Designing a nanobody against an acidic face of a RelE/ParE family toxin

How does a protein grip a surface crowded with carboxylates? These groups are well hydrated, so covering them costs energy unless the partner supplies opposite charges or hydrogen bonds, and the nonpolar surface between them must be fitted closely. Our example is a type II toxin-antitoxin system RelE/ParE family toxin from Flavobacteriales, possibly a single domain of it. All structures and binding effects described here are computed, and none is measured.

Target sequence: MVERLEIAYSRKFVHSLDSQLNILFREGILNRIDRAEEMVGEVYEFIENNLDKAVDTPEKVHVAEKKYLRYMVNDKITWFFFFKQEVGKVIMNHVLNNQSPDFSEL

Starting nanobody sequence: QVQLQESGGGLVQAGGSLRLSCAASGRTLGGYVVAWFRQTPGKEREFVAAIKWYNGNTLYADSVKGRLTISRGNAKNTVSLQMNVLKPDDTAVYYCAAVRIGRGREYDYWGQGTQVTVSS

The predicted pose of the binder on its target:
């Protein structure tokens, strides 16, 4: 039987994605809501199609999630999608960026 | 490829309530706008309500405001349409539809429909 891996998105993931979008507005990288919505669609498509590219979260990164995906927003900004894996599913739980020293080497 | 399946239709007396459900498979709904449409014989499909699944933002047709509520469903990867104070004019086949956020409102995926019949 082919097992399908279900992907769930927690409330924390949604809130943290919104927080990351607000940072892009504040820094002038985004200035239109329709572009932000396109980015949301692109993020979900990326996660759905690239889960096999996830890597282990380094111990020095103080998050509970053991795996993450890297998503390049532009040449300076990278988002990290941290997730947990359970039997038959993945829970996307956190969006953080590379502006913290803890995440700059990811 | 998103596959959509509606459920919850049936016969109800005027003033009654029904709750429709739309279950998605193939992909999660997180990146989608999900909408309900309805159609009576001989008429074009009519927009009823939509929700951006990831943040819960909704939009309603004027004809249903205050009576119908779209929400993320209790079961995983579902959307619900709570229908209250039903009128005979609400009789229709109800369709669930989805389109990726940021791609406009030309819905790419459609369910098969569920019949709602409201008797006098």
């Amino acid at each position: 039987m082919v097992e399908r891996l279900e992907i769930a998105y927690s409330r924390k993931f949604v809130h943290s994605l919104d927080s990351q979008l607000n940072i892009l507005f504040r820094e002038g990288i985004l200035n239109r809501i329709d572009r932000a919505e396109e980015m949301v669609g692109e993020v979900y498509e990326f996660i759905e199609n690239n889960l096999d590219k996830a890597v282990d979260t380094p111990e020095k990164v103080h998050v509970a999630e053991k795996k993450y995906l890297r998503y390049m927003v532009n040449d300076k900004i990278t988002w990290f999608f941290f997730f947990k894996q359970e039997v038959g599913k993945v829970i996307m739980n956190h969006v953080l960026n590379n502006q913290s020293p803890d995440f700059s080497e990811l | 490829q998103v596959q959509l399946q509606e459920s919850g239709g049936g016969l109800v007396q005027a003033g009654g309530s029904l709750r429709l459900s739309c279950a998605a498979s193939g992909r999660t709904l997180g990146g989608y706008v999900v909408a309900w449409f309805r159609q009576t014989p001989g008429k074009e499909r009519e927009f009823v309500a939509a929700i951006k699944w990831y943040n819960g933002n909704t939009l309603y047709a004027d004809s249903v405001k205050g009576r119908l509520t779209i929400s993320r469903g209790n079961a995983k990867n579902t959307v619900s349409l709570q229908m209250n104070v039903l009128k005979p004019d609400d009789t229709a086949v109800y369709y669930c539809a989805a389109v990726r956020i940021g791609r406009g409102r030309e819905y790419d995926y459609w369910g098969q429909g569920t019949q709602v019949t409201v008797s006098s």

On the target, helical residues Asp34, Glu37, Glu38, Glu42, Glu45 and Glu48 surround Val40, Gly41 and Tyr44, with Ile7 and Tyr9 on a strand nearby. Mutations are all in the nanobody, which is numbered sequentially rather than by an antibody scheme. The starting design, which has no reliable predicted pose, is the initial running best.

Trial 1 makes p.Thr28Leu + p.Gly31Trp + p.Gly102Glu, and computed binding goes down. CDR1 gains hydrophobic bulk and CDR3 a negative charge. The charge seems ill suited to an acidic site, but neither design docks reliably, so contacts offer no explanation.

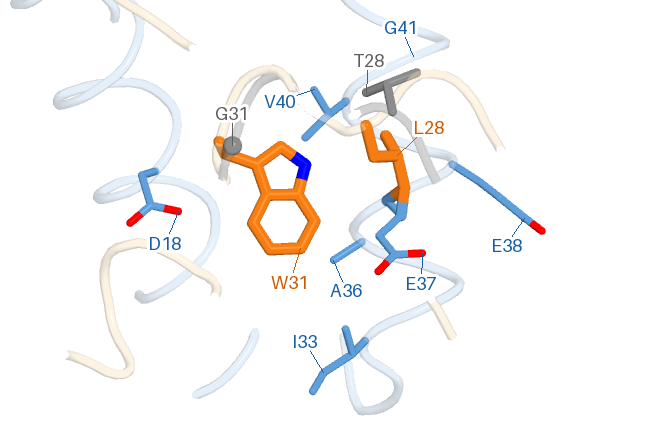
The p.Thr28Leu + p.Gly31Trp site near target Glu37, Val40 and Gly41, with the old binder overlaid on the new pose, old side chains gray, new ones orange and target residues blue. Dashes in these pictures mark polar contacts in a single prediction; the discussion ignores those that don't recur across predictions.

In trial 2, p.Gly30Gln + p.Arg100Ser + p.Gly102Asn sends computed binding down. Two flexible glycines become polar amides and CDR3 gives up a positive charge. The placement stays uncertain, and no single mutation can be blamed.

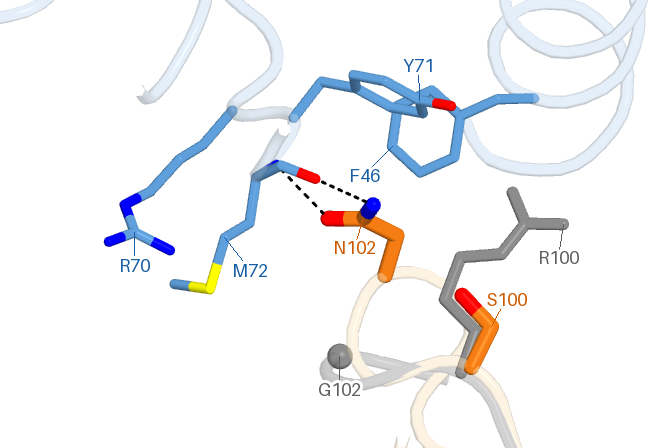
The p.Gly102Asn + p.Arg100Ser site near target Phe46, Arg70 and Tyr71, with the old binder overlaid on the new pose.

Trial 3 tests p.Arg27Lys + p.Arg100Val + p.Gly102Tyr. Computed binding goes down. CDR1 keeps its charge while CDR3 becomes more hydrophobic, and again there is no trustworthy interface to interpret.

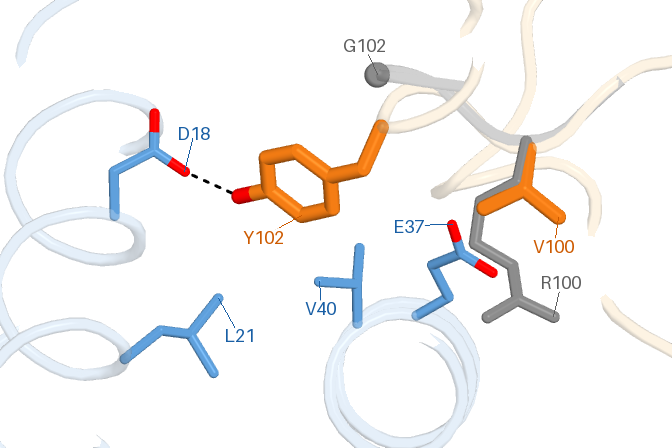
The p.Gly102Tyr + p.Arg100Val site near target Leu21, Glu37 and Val40, with the old binder overlaid on the new pose.

With p.Gly102Arg alone, in trial 4, computed binding goes down and the pose remains unsettled. An extra positive charge is thus no guarantee against an acidic target. Perhaps CDR3 needs the backbone freedom of glycine here.

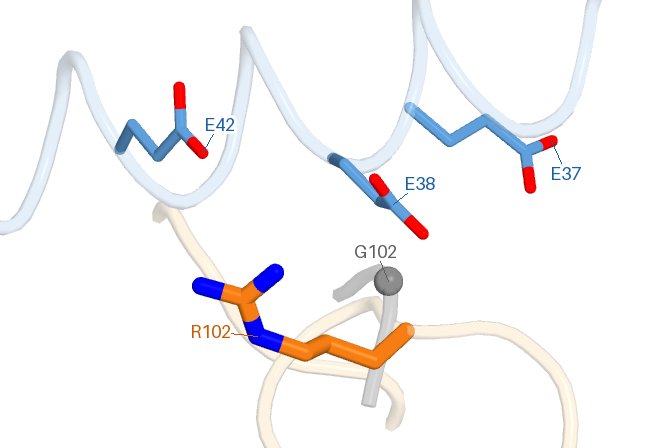
The p.Gly102Arg site with target Glu37, Glu38 and Glu42.

Trial 5 combines p.Thr28Ile + p.Gly31Leu + p.Arg103Gln, and computed binding goes down. Aliphatic groups enter CDR1 and a cation leaves CDR3, without producing a definite docking position.

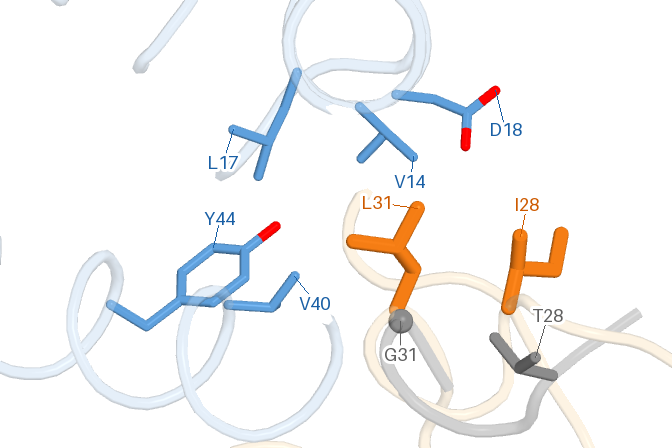
The p.Thr28Ile + p.Gly31Leu site near target Val14, Val40 and Tyr44, with the old binder overlaid on the new pose.

For p.Arg27Gln + p.Gly31Arg + p.Ile101Leu, trial 6, computed binding goes down. In effect an arginine moves along CDR1 and a CDR3 side chain changes its branching. The structures are too uncertain to say which matters.

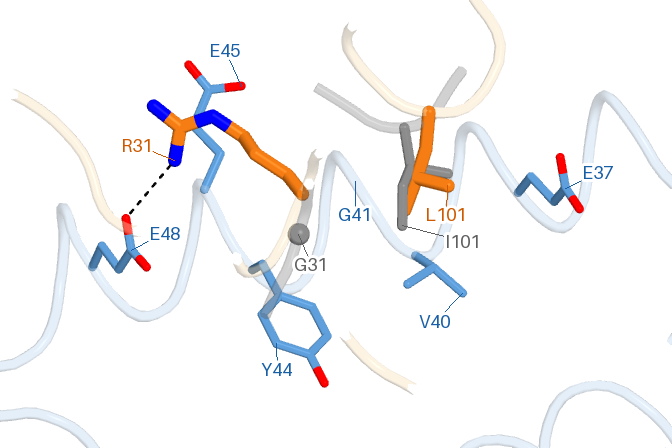
The p.Ile101Leu + p.Gly31Arg site with target Glu37, Val40, Tyr44 and Glu45.

Trial 7 introduces p.Tyr54Asp in CDR2, and computed binding goes down. Trading an aromatic ring for a carboxylate plausibly sacrifices packing surface and adds repulsion, though no dependable pose confirms this. The starting design is still the running best.

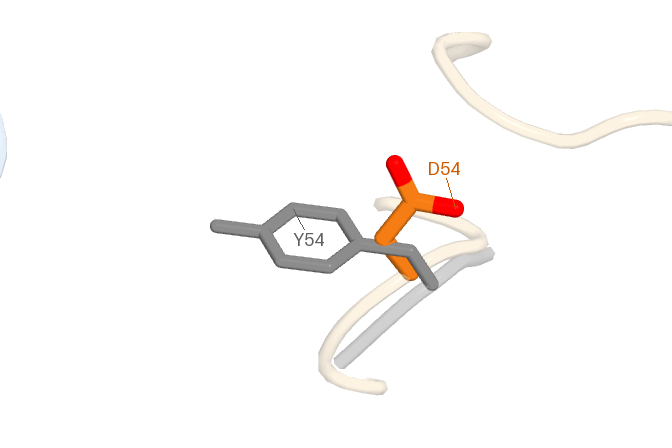
The p.Tyr54Asp site, with the old binder overlaid on the new pose and no target residue close enough to draw.

Trial 8 makes p.Gly30Ile + p.Val33Thr + p.Ile101Val. Computed binding goes up sharply, and this becomes the running best. A well-defined pose appears, in which the binder's Ile30 rests against target Tyr9 and Tyr44, its Val101 meets target Val40, and its Thr33 makes no consistent contact. Branched hydrocarbons suit these nonpolar surfaces and may anchor the loops, but the three mutations share the credit.

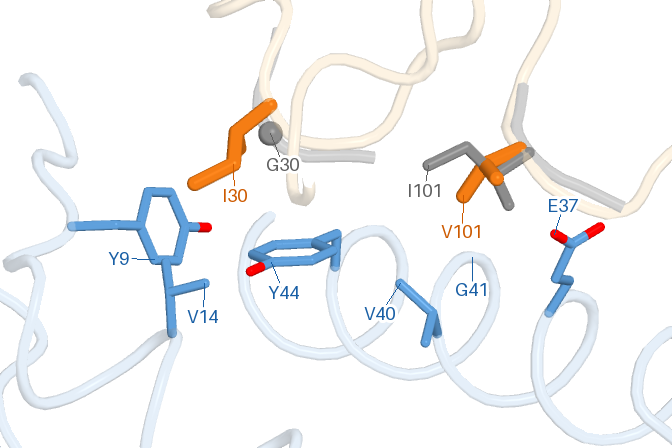
The p.Ile101Val + p.Gly30Ile site with target Tyr9, Val40 and Tyr44.

In trial 9, p.Tyr54Met takes computed binding far down. The binder's Tyr54 lies against target Val40 in the running best, whereas the methionine variant has no reliable pose. Since methionine is also hydrophobic, we infer that the ring's shape or its hydroxyl matters.

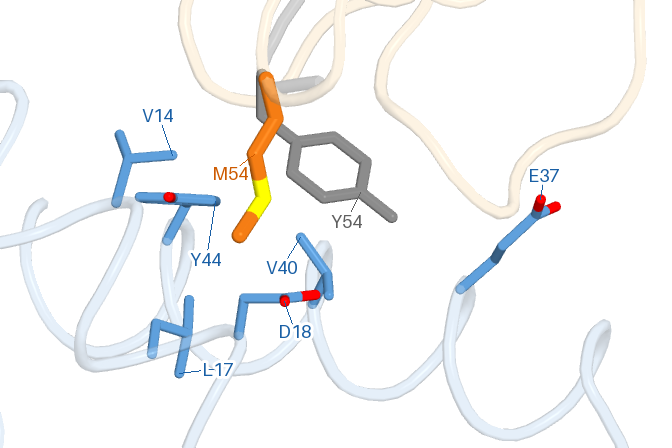
The p.Tyr54Met site with target Glu37, Val40 and Tyr44.

Trial 10 brings p.Tyr54Phe + p.Arg100Asp + p.Gly102Asn, and computed binding goes down steeply. The defined pose is lost. The binder's Arg100 had covered target Gly41 and Glu45 and formed a salt bridge with Glu48, so aspartate would likely be repelled there. However, the binder also loses the Tyr54 hydroxyl and replaces Gly102, which only grazed target Glu37 and Glu38.

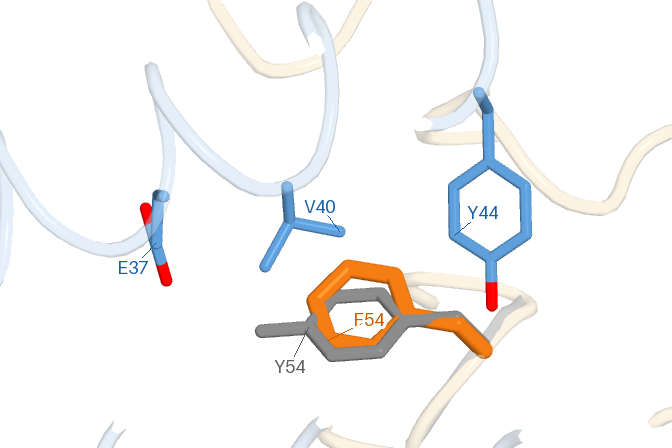
The p.Tyr54Phe site near target Glu37, Val40 and Tyr44, with the variant overlaid on the earlier pose.

With p.Arg27Asn + p.Lys52Ser + p.Tyr54Lys in trial 11, computed binding goes down by a wide margin. Binder Arg27 had paired with target Glu48, and binder Lys52 with target Glu37. Short neutral side chains cannot replace those salt bridges, and the ring against target Val40 goes too. Any of these could explain why the docking becomes uncertain.

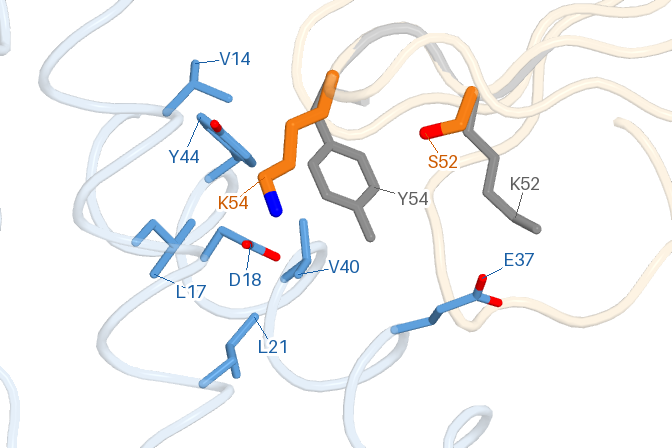
The p.Tyr54Lys + p.Lys52Ser site near target Glu37, Val40 and Tyr44, with the variant overlaid on the earlier pose.

Trial 12 is p.Arg103Trp, and computed binding goes far down. The arginine formed a salt bridge with target Glu45, and with tryptophan no clear pose survives. This single mutation suggests that the position needs a flexible cation, or cannot accommodate a rigid ring.

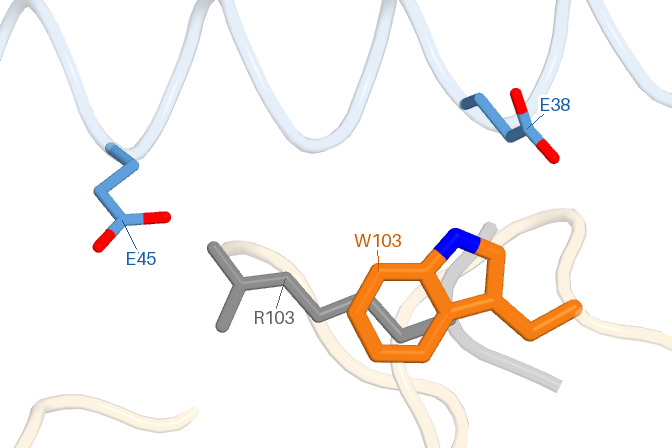
The p.Arg103Trp site with target Glu38 and Glu45.

Trial 13 joins p.Tyr54Phe + p.Val101Ile + p.Arg103Val. Computed binding goes down heavily, and the placement becomes unreliable. Both binder residues touching target Val40 change, and the charge that paired with target Glu45 disappears. The latter agrees with trial 12 but is not isolated here.

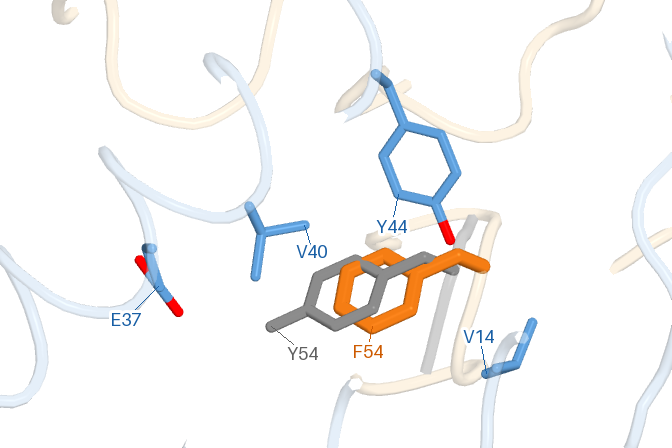
The p.Tyr54Phe site near target Val14, Val40 and Tyr44, with the variant overlaid on the earlier pose.

Under p.Arg27Tyr + p.Tyr54Leu + p.Gly102Gln, in trial 14, computed binding goes down sharply. The variant lacks a settled pose. It gives up the cation facing target Glu48 and the ring on target Val40, and may also crowd target Glu37 and Glu38.

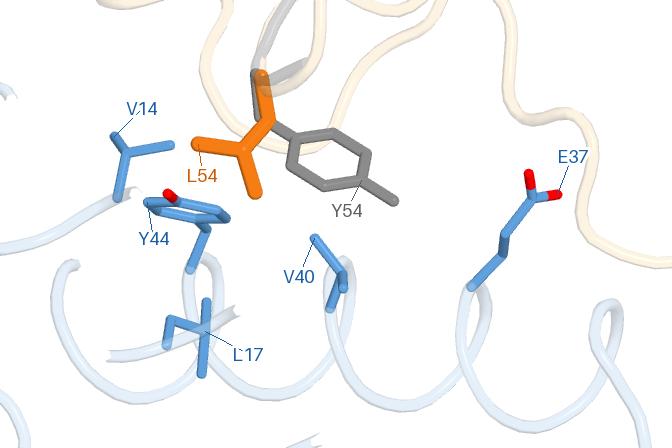
The p.Tyr54Leu site near target Leu17, Val40 and Tyr44, with the variant overlaid on the earlier pose.

Trial 15 makes p.Ile30Val + p.Lys52Arg + p.Gly102Tyr, and computed binding goes far down, leaving no dependable pose. Valine may reach target Tyr9 and Tyr44 less well, and arginine presents its charge to target Glu37 with different geometry. These conservative changes accompany a drastic one, glycine to tyrosine, so the cause stays open.

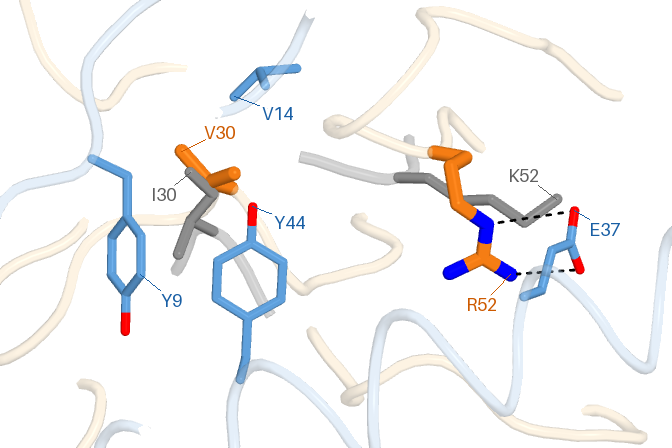
The p.Ile30Val + p.Lys52Arg site with target Tyr9, Glu37 and Tyr44.

In trial 16, p.Arg27Ile + p.Lys52His + p.Gly102Lys drives computed binding steeply down. The binder's partners for target Glu48 and Glu37 become a hydrocarbon and a mostly neutral ring. The new lysine does not rescue the pose, which suggests that where a charge sits matters.

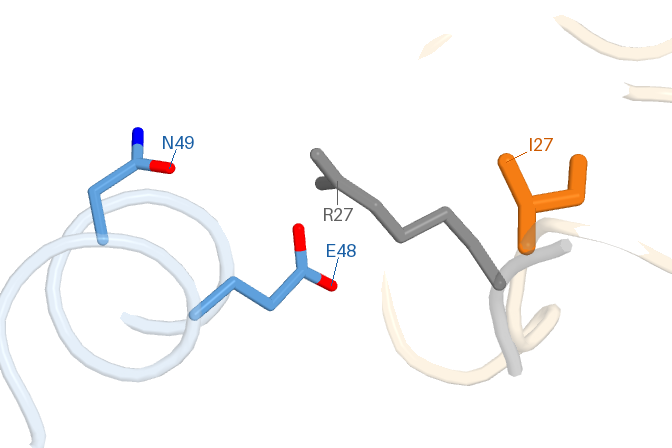
The p.Arg27Ile site near target Glu48 and Asn49, with the variant overlaid on the earlier pose.

Trial 17 tests p.Asp108Ala in CDR3. Computed binding goes up, and the mutation joins the running best. Neither side chain touches the target consistently, so contacts do not explain the gain. Removing a negative charge may ease long-range repulsion or alter the loop's shape.

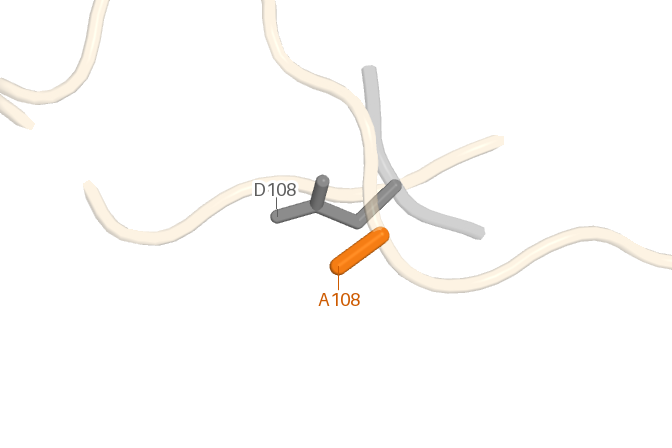
The p.Asp108Ala site, with no target residue close enough to draw.

With p.Ile30Gly + p.Lys52Arg + p.Val101Phe, trial 18, computed binding goes down a long way and the pose is again uncertain. Glycine removes the side chain lying on target Tyr9 and Tyr44, phenylalanine may be too large beside target Val40, and the cation facing target Glu37 changes shape.

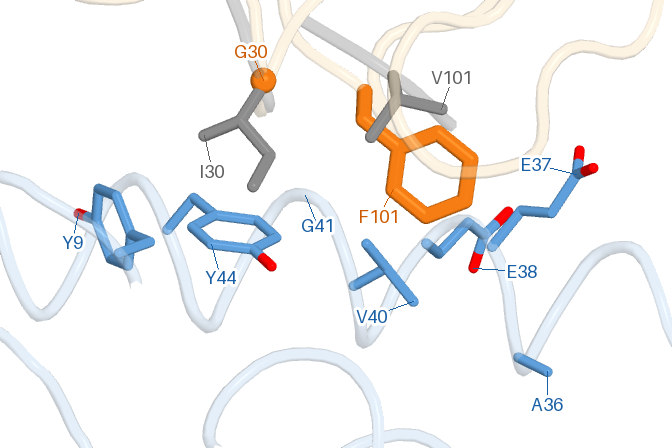
The p.Val101Phe + p.Ile30Gly site near target Tyr9, Val40 and Tyr44, with the variant overlaid on the earlier pose.

Trial 19 makes p.Arg27Lys + p.Gly31Ala + p.Arg100Phe, and computed binding goes up, giving a new running best with a shifted pose. Binder Arg27 had paired with target Glu48 but sat near the like charge of target Arg4, whereas Lys27 pairs with target Glu45. Binder Gly31 only brushed target Tyr44, while Ala31 settles on target Gly41. Binder Phe100 gives up the arginine's salt bridge to target Glu48 and lies across target Glu38, Gly41 and Glu42. Because glycine has no side chain, it probably leaves room on the helix for a methyl group and a flat ring.

Elsewhere, binder Ile30 now reaches target Glu48, and binder Tyr54 gains a hydrogen bond to target Glu37 and contact with Tyr44. Binder Val101 leaves target Val40, and binder Arg103 leaves target Glu45. The gain belongs to the whole set. Indeed, p.Arg27Lys also appeared in trial 3, where computed binding went down in a different context.

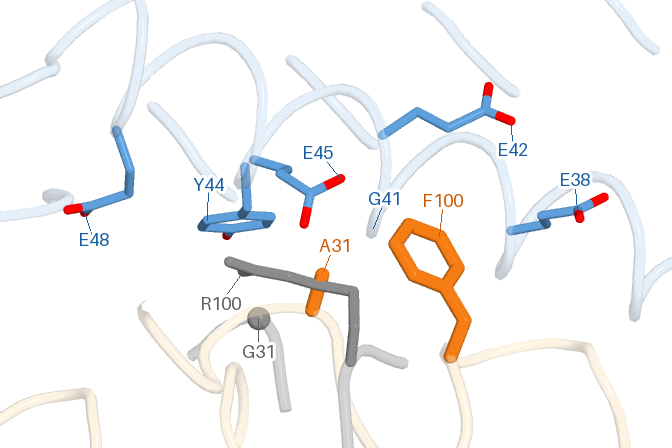
The p.Arg100Phe + p.Gly31Ala site with target Glu38, Gly41, Glu42 and Tyr44.

The overall best design carries the mutations of trials 8, 17 and 19. It has a confidently modelled interface and far better computed binding than the start.

Final nanobody sequence: QVQLQESGGGLVQAGGSLRLSCAASGKTLIAYTVAWFRQTPGKEREFVAAIKWYNGNTLYADSVKGRLTISRGNAKNTVSLQMNVLKPDDTAVYYCAAVFVGRGREYAYWGQGTQVTVSS

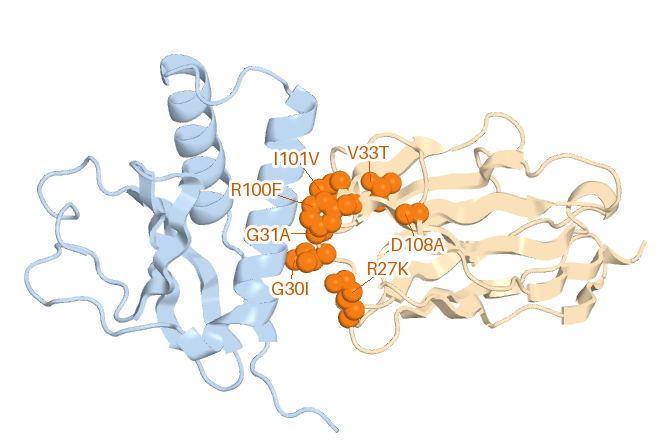
The final complex, with the target pale blue, the binder pale orange and side chains that differ from the start as orange spheres.

For this target, the predictions favor close nonpolar packing bordered by well-placed cations. The packing comes from a branched aliphatic residue at binder position 30 against target Tyr9 and Tyr44, from tyrosine at 54 on target Val40 and Tyr44 with a hydrogen bond to Glu37, and from a small side chain at 31 and an aromatic one at 100 over target Gly41. Binder Val101 rests on target Glu37, and binder Thr28 on target Glu48.

Around this center, binder Lys27 pairs with target Glu45, binder Lys52 with target Glu37, and binder Arg103 with target Glu38. The framework's Lys76, never varied, pairs with target Glu48 and hydrogen bonds to the backbone of target Ile7.

The predictions disfavor replacing binder Tyr54 or Arg103, and favor alanine over aspartate at 108. They also argue for keeping Ile30, Lys52 and Gly102, although that evidence comes mostly from combined mutations. Added carboxylates are best avoided, and so are cations or hydrophobic bulk placed without a matching partner on the target.